The surface covered by this nanobody lay along a helix of its target, a bacterial N-acetyltransferase domain-containing protein, and across the neighboring strands. It offered small aliphatic side chains, exposed tryptophans and several charged residues. All structures and outcomes here were computed, and none was tested by experiment.

Target sequence: MTFWTAWDGDALLGCGALKSLGADHGEIKSMRTARAHLRKGVPQAVLTVLLNEAERRGYARINLETGSSPAFLPAHALYARNGFARCGPFGDYLPNAFSVFMSKALPVRPAW

Starting nanobody: EVQLVESGGGLVQAGGSLRLSCVASGIPVEKHNIAWYRQPPGNERDWVATILRRYTFYADSVKGRFTVSRDNAKNTLYLQMNSLEPEDTATYYCWDANNQIWGQGTLVTVSS

This is the structural model for those sequences.
């Protein structure tokens, strides 16, 4: 699992992580933005960096789990505008009322 | 067309500093997602640092020691490396995520 922390100088703005699920499949985890830095485009910047690394790794698909409550609607919108769509549970996840699962296909590129 | 050329590598003692440069042509560095990677001898390429807009991202192993920056007028990315350790020995590369293009790399050797 690889962690990204986003900075502006010495100020920590947010984070995210990328985990391999095997078979050219990845999971985004630990997406967070510091409360003082909300609405500054930090979640999009973190997501962009994570998606770029997933493409560099040659993943064909990337998934995530996020909250289902209204507090997570901005996150759902962010993921949707970046090409994620709702899906069922993946990996070891079970269906539950508190989770939303989303998935995005990635372009496959030659390794060299 | 699109080229990335790294420079500034060399031999340095542990605890020392180096500044790497990545000069881009055919693309504006401020509009592309360009990152520093490194490949230790006999190992895979690992992500080091990214600058995206005004945000910087660091691998845990280099945060606090390395600083990534950009000079748009010179179309150049920099990696300032301080407090170098033998484990930092690697060929350092720029990678343009938008075009999936690597530079040729610059070798950094840190002696104990």
């Amino acid at each position: 699992m690889t962690f990204w922390t986003a900075w502006d100088g010495d100020a920590l703005l947010g984070c995210g992580a990328l985990k391999s699920l095997g078979a050219d499949h990845g999971e985004i985890k630990s997406m967070r933005t510091a409360r003082a830095h909300l609405r500054k485009g930090v979640p999009q910047a973190v997501l962009t960096v994570l998606l770029n690394e997933a493409e560099r790794r040659g993943y064909a698909r990337i998934n995530l789990e996020t909250g289902s409550s209204p507090a997570f609607l901005p996150a759902h919108a962010l993921y949707a505008r970046n090409g994620f769509a709702r899906c069922g549970p993946f990996g070891d996840y079970l269906p539950n009322a508190f989770s939303v699962f989303m998935s995005k296909a990635l372009p496959v590129r030659p390794a060299w | 067309e699109v080229q990335l050329v790294e420079s500034g590598g060399g031999l340095v003692q542990a605890g020392g500093s180096l500044r790497l440069s990545c000069v881009a042509s055919g693309i504006p560095v401020e509009k592309h997602n360009i990152a520093w990677y490194r490949q230790p001898p006999g190992n895979e390429r690992d992500w080091v640092a990214t600058i995206l807009r005004r945000y910087t991202f660091y691998a845990d192993s280099v945060k606090g020691r390395f600083t990534v920056s950009r000079d748009n007028a010179k179309n150049t990315l920099y990696l300032q490396m301080n407090s170098l350790e033998p484990e930092d020995t690697a060929t350092y590369y720029c990678w343009d995520a938008n075009n999936q293009i690597w530079g040729q790399g610059t070798l950094v050797t840190v002696s104990s």

Numbering runs sequentially along each chain, without an antibody scheme. The binder's CDR2 lay across the target's helix and strands, while CDR3 and part of the framework met the helix farther along. Each round mutated the best design so far, called the reference.

The first round changed glutamine 100 to tryptophan, and the variant was predicted to bind more favorably than the starting design. In CDR3, the glutamine had touched only the target's Arg109, whereas the indole also reached Glu55 and Arg56. A broad aromatic ring probably suited the long side chains of this charged patch. Trp100 was carried forward.

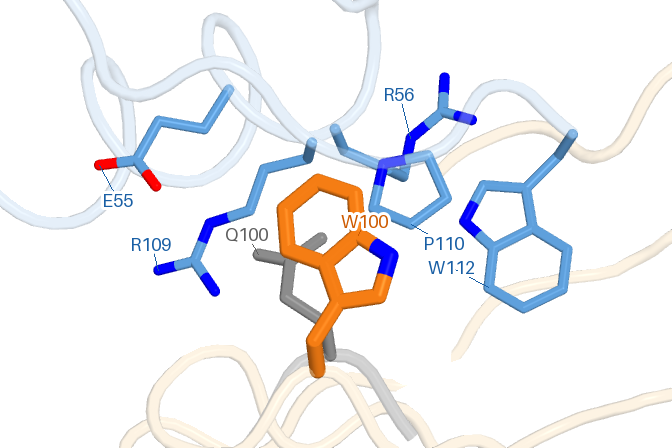
Glutamine 100 to tryptophan beside target Glu55, Arg56 and Arg109, with the old side chain gray, the new one orange and target residues blue. Only one of the repeated predictions is pictured each time, with dashes for its possible hydrogen bonds; the text counts only contacts that most of the models share.

The next round paired tyrosine 55 to phenylalanine with threonine 56 to isoleucine, which seemed to leave predicted complex formation about the same. In CDR2, Phe55 kept the tyrosine's contacts with target Leu13, Val42 and Ala45, gained Gly41 and gave up a hydrogen bond to the Lys40 backbone. Ile56 preserved the main-chain hydrogen bond with target Trp7. Neither mutation was kept.

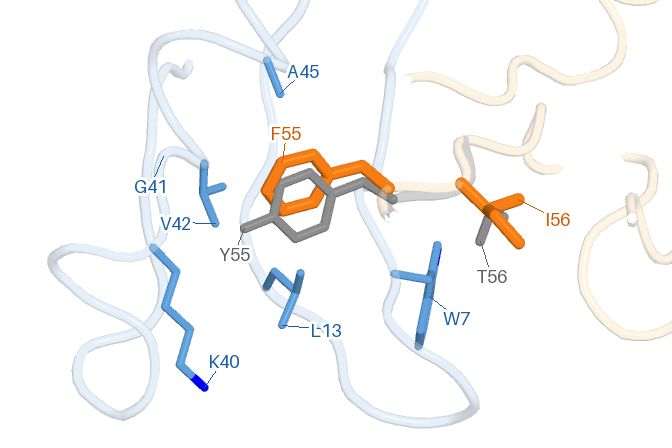
Tyrosine 55 to phenylalanine and threonine 56 to isoleucine, with target Trp7, Leu13, Lys40, Gly41, Val42 and Ala45.

With threonine 56 to serine and phenylalanine 57 to glycine, modelled binding dropped sharply, and the binder could not be placed reliably. Its Phe57 had sat between the target's strand (Trp4, Ala6) and helix (Ala45, Val46, Val49). Glycine would leave that hydrophobic groove empty, although the serine's share of the loss could not be separated.

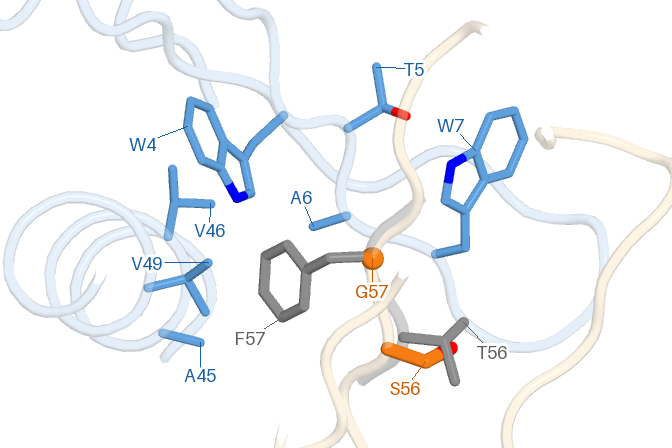
Threonine 56 to serine and phenylalanine 57 to glycine, laid onto the earlier pose near target Trp4, Ala6, Trp7, Ala45, Val46 and Val49.

A variant combining leucine 52 to aspartate with threonine 56 to valine was computed to bind less favorably than the reference. The CDR2 leucine had rested against target Ala45 and Thr48, while aspartate only grazed Ala45. Val56 kept the backbone bond to Trp7, and binder Tyr58 gained one to target Thr5. Putting a short, charged group on a largely nonpolar surface was the likelier cost, though this round did not isolate it.

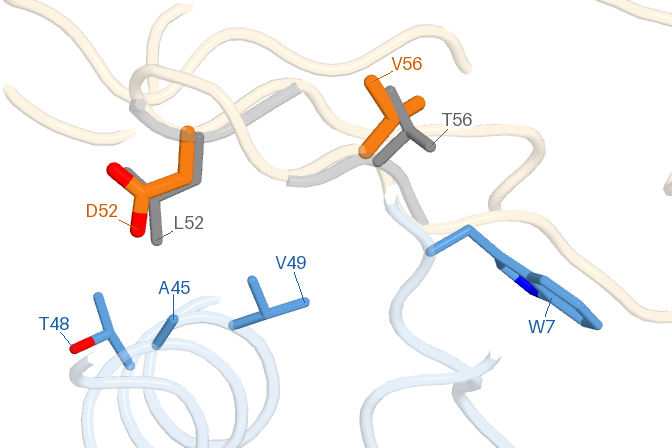
Leucine 52 to aspartate and threonine 56 to valine, with target Trp7, Ala45, Thr48 and Val49.

Threonine 56 to valine together with phenylalanine 57 to tyrosine seemed to strongly disfavor the modelled complex. No dependable arrangement emerged. Valine had been compatible with a defined complex in the previous round, so suspicion fell on the tyrosine, whose hydroxyl may have lacked room or a partner in the groove.

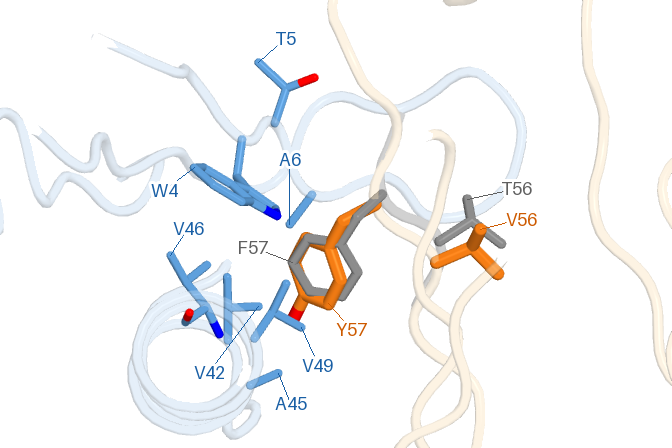
Threonine 56 to valine and phenylalanine 57 to tyrosine, laid onto the earlier pose near target Trp4, Ala6, Ala45, Val46 and Val49.

Tyrosine 55 to phenylalanine was then tried alone, and predicted binding rose. The ring again lay against target Leu13, Gly41, Val42 and Ala45, and binder Phe57 picked up a contact with target Thr5. This nonpolar site apparently gained more from a plain ring than from the hydroxyl's bond to Lys40. Ile56 may have masked that benefit earlier, though the contacts did not show how. Phe55 joined Trp100 in the reference.

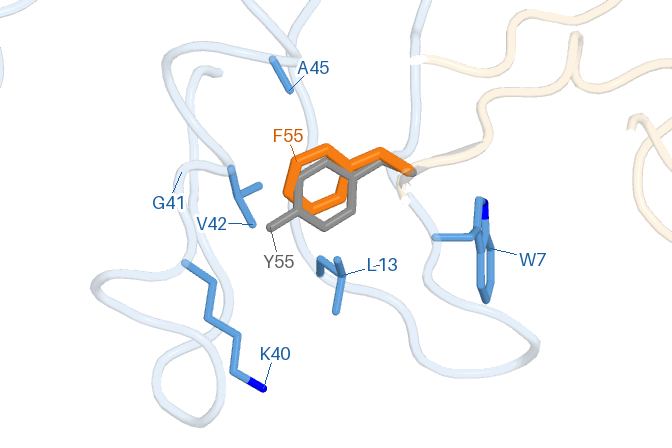
Tyrosine 55 to phenylalanine, with target Leu13, Lys40, Gly41, Val42 and Ala45.

In simulations, the threonine 50 to phenylalanine variant was predicted to bind far less favorably than the reference. The CDR2 threonine had hardly reached target Val49. The ring made firmer contact with it, and binder Tyr37 gained packing against target Glu53, but binder Phe57 lost target Trp4 and Thr5. The added bulk may have disturbed Phe57 in this setting, although these shifts hardly explained so large a drop.

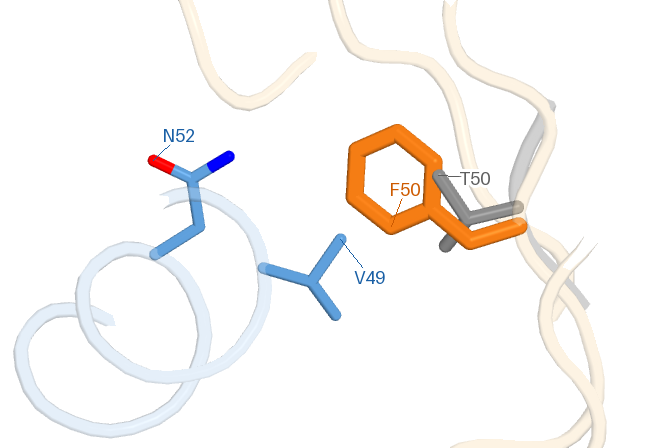
Threonine 50 to phenylalanine, with target Val49 and Asn52.

Tyrosine 58 to proline seemed to make little difference to predicted complex formation. This CDR2 tyrosine had only brushed target Thr5 and Trp7 in the reference. Proline sat more closely against Trp7, but binder Thr56 lost a hydrogen bond to that residue's backbone. Gain and loss may have cancelled, and the reference stayed unchanged.

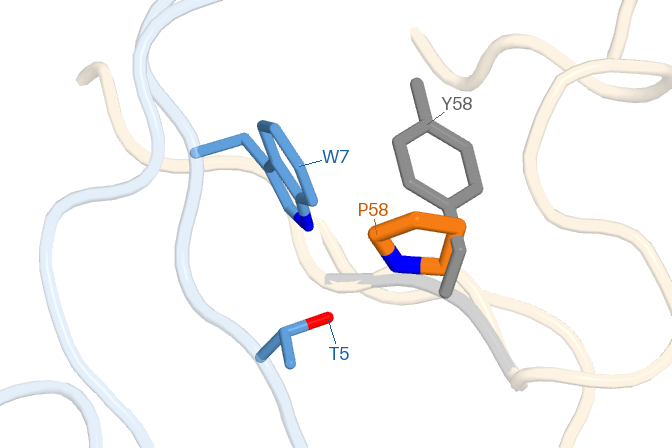
Tyrosine 58 to proline, with target Thr5 and Trp7.

After phenylalanine 57 to aspartate, modelled binding fell steeply and the complex lost any well-defined geometry. This mutation isolated position 57. A carboxylate could neither fill the space between target Ala6, Ala45, Val46 and Val49 nor find a countercharge there, which plausibly explained the loss.

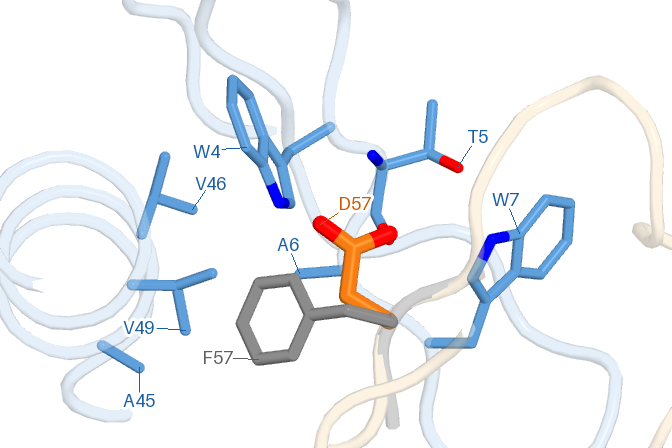
Phenylalanine 57 to aspartate, laid onto the earlier pose near target Trp4, Ala6, Ala45, Val46 and Val49.

The isoleucine 34 to methionine variant was computed to bind about as favorably as the reference. Neither side chain at this CDR1 position made lasting contact with the target. Binder Trp95 lost its contact with target Arg56 at no evident cost, and the mutation was not retained.

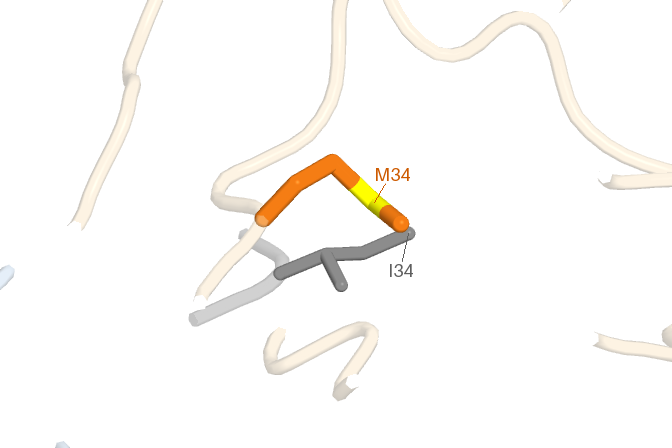
Isoleucine 34 to methionine, with no target residue close enough to be drawn.

Combining threonine 50 to phenylalanine with tyrosine 58 to proline seemed to favor the predicted complex over the reference. Phe50 now reached target Trp4 and Asn52 as well as Val49, and Pro58 leaned on Trp7. Against this, binder Phe57 lost Trp4, Thr56 lost a hydrogen bond to the Trp7 backbone, and framework Asp46 came close to the like-charged target Glu53.

Separately, Phe50 had been very costly and Pro58 neutral, so the gain belonged to the pair. Proline may have reshaped the strand or freed space, letting the new ring settle. Both mutations entered the reference.

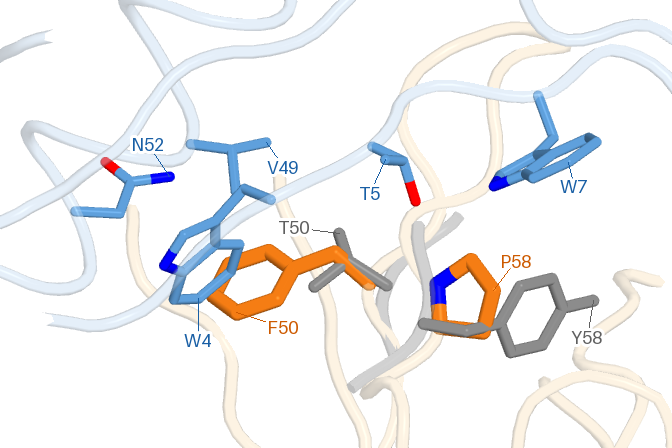
Threonine 50 to phenylalanine and tyrosine 58 to proline, with target Trp4, Thr5, Trp7, Val49 and Asn52.

Phenylalanine 57 to threonine was tried with tryptophan 100 to arginine, and modelled binding dropped sharply. The binder's position became uncertain. Threonine was probably too small for the groove, while arginine replaced the indole with a positive charge near target Arg56 and Arg109. Either mutation, or both, could have been responsible.

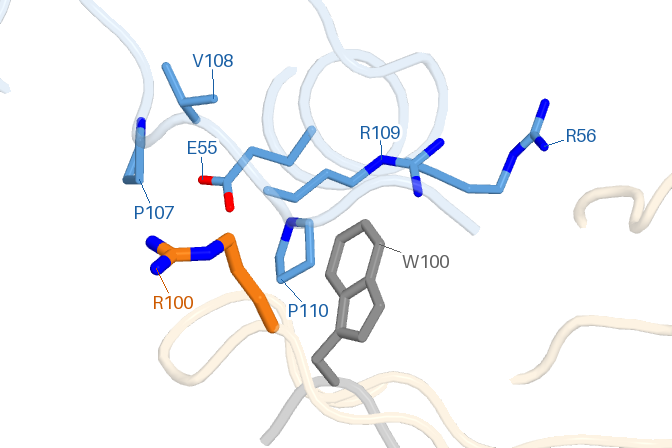
Tryptophan 100 to arginine, with target Glu55, Arg56 and Arg109.

The arginine 54 to lysine variant was modelled to bind about as well as the reference. The CDR2 arginine had formed a salt bridge with target Asp8, but also lay near the positive Lys40. Lysine made only glancing contact with Trp7 and Asp8. The bridge may have been worth little, or its loss offset by reduced repulsion. Arg54 remained.

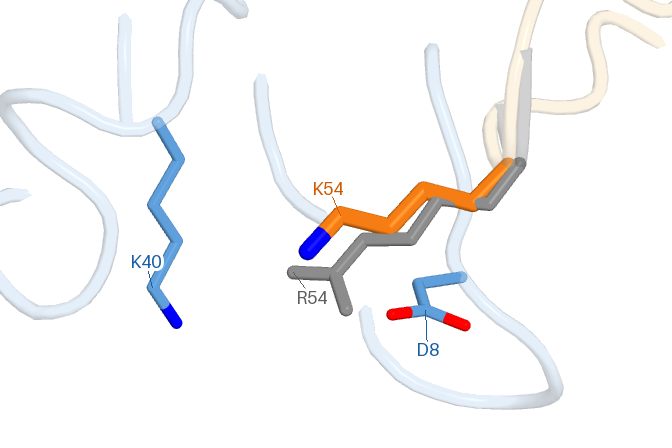
Arginine 54 to lysine, with target Asp8 and Lys40.

Leucine 52 to asparagine seemed to strongly disfavor predicted complex formation, leaving no trustworthy placement of the binder. Asparagine is close to leucine in size and carries no charge, so polarity was the likely problem against target Ala45 and Thr48. That reading also fitted the earlier aspartate variant.

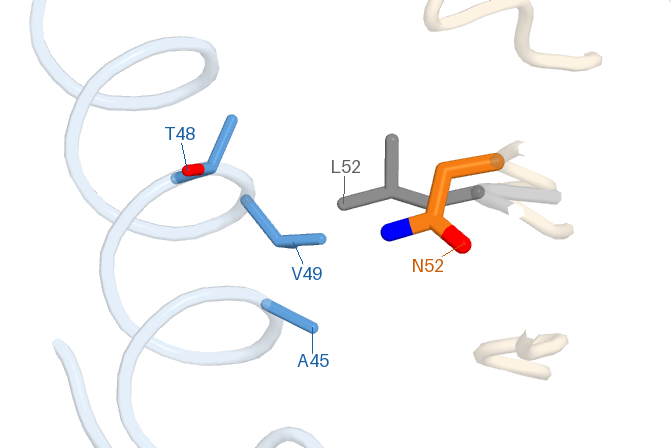
Leucine 52 to asparagine, with target Ala45, Thr48 and Val49.

With phenylalanine 55 to methionine and phenylalanine 57 to tryptophan, computed binding fell heavily and no convincing complex formed. Both replacements were hydrophobic, so shape probably mattered too. Methionine lacked the flat ring that had covered target Leu13 and Val42, and tryptophan may have overfilled the groove. Their effects could not be told apart.

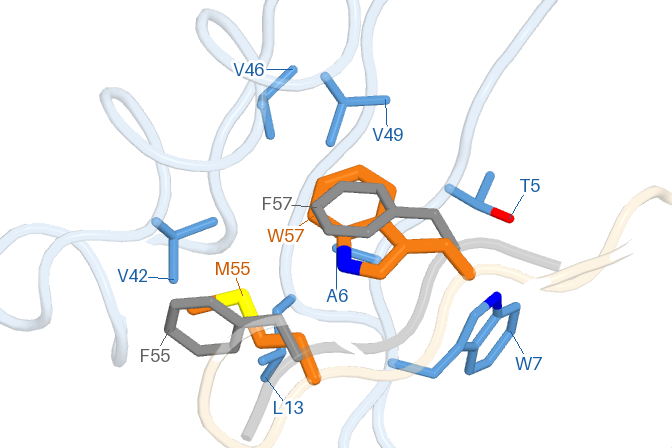
Phenylalanine 55 to methionine and phenylalanine 57 to tryptophan, with target Ala6, Leu13, Val42, Val46 and Val49.

The leucine 52 to glutamate variant was predicted to bind far less favorably than the reference. Glutamate still touched target Ala45 and Thr48, so the contacts alone did not explain the result. Stripping water from a carboxylate without supplying a partner was a plausible cost, consistent with the other polar residues tried here.

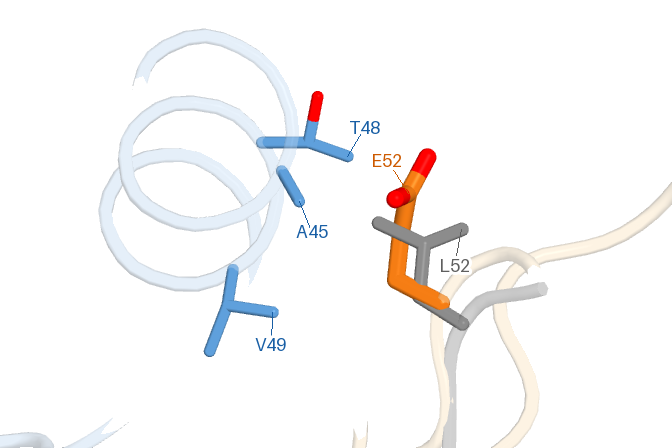
Leucine 52 to glutamate, with target Ala45, Thr48 and Val49.

The best design overall came from round eleven and carried Phe50, Phe55, Pro58 and Trp100. Its predicted binding was far better than that of the starting nanobody, and its interface was modelled with confidence.

Final nanobody: EVQLVESGGGLVQAGGSLRLSCVASGIPVEKHNIAWYRQPPGNERDWVAFILRRFTFPADSVKGRFTVSRDNAKNTLYLQMNSLEPEDTATYYCWDANNWIWGQGTLVTVSS

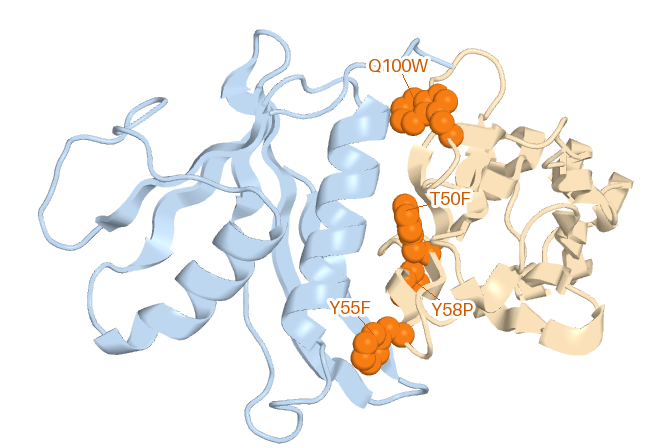
The final complex, with the target pale blue, the binder pale orange and the side chains that differ from the start as orange spheres.

For this target, the predictions favored a closely fitted hydrophobic CDR2. Binder Phe57 occupied the groove formed by target Ala6, Ala45, Val46 and Val49, Phe55 covered Leu13, Gly41, Val42 and Ala45, and Leu52 lay against Ala45 and Thr48. Phenylalanine at position 50 helped only when accompanied by proline at 58. In CDR3, a large aromatic at position 100 suited the patch of Glu55, Arg56 and Arg109.

Binder Tyr37, Trp47, Lys63, Trp95, Ala97 and Trp102 also lined the final interface but were never varied, and Thr56 showed a main-chain hydrogen bond to target Trp7 in the final model. Positions 34 and 54 tolerated conservative changes. The predictions argued against polar or charged residues at 52, against Phe50 on its own, and against replacing Phe57, since every variant that did so, whether alone or with another mutation, was modelled to bind far worse.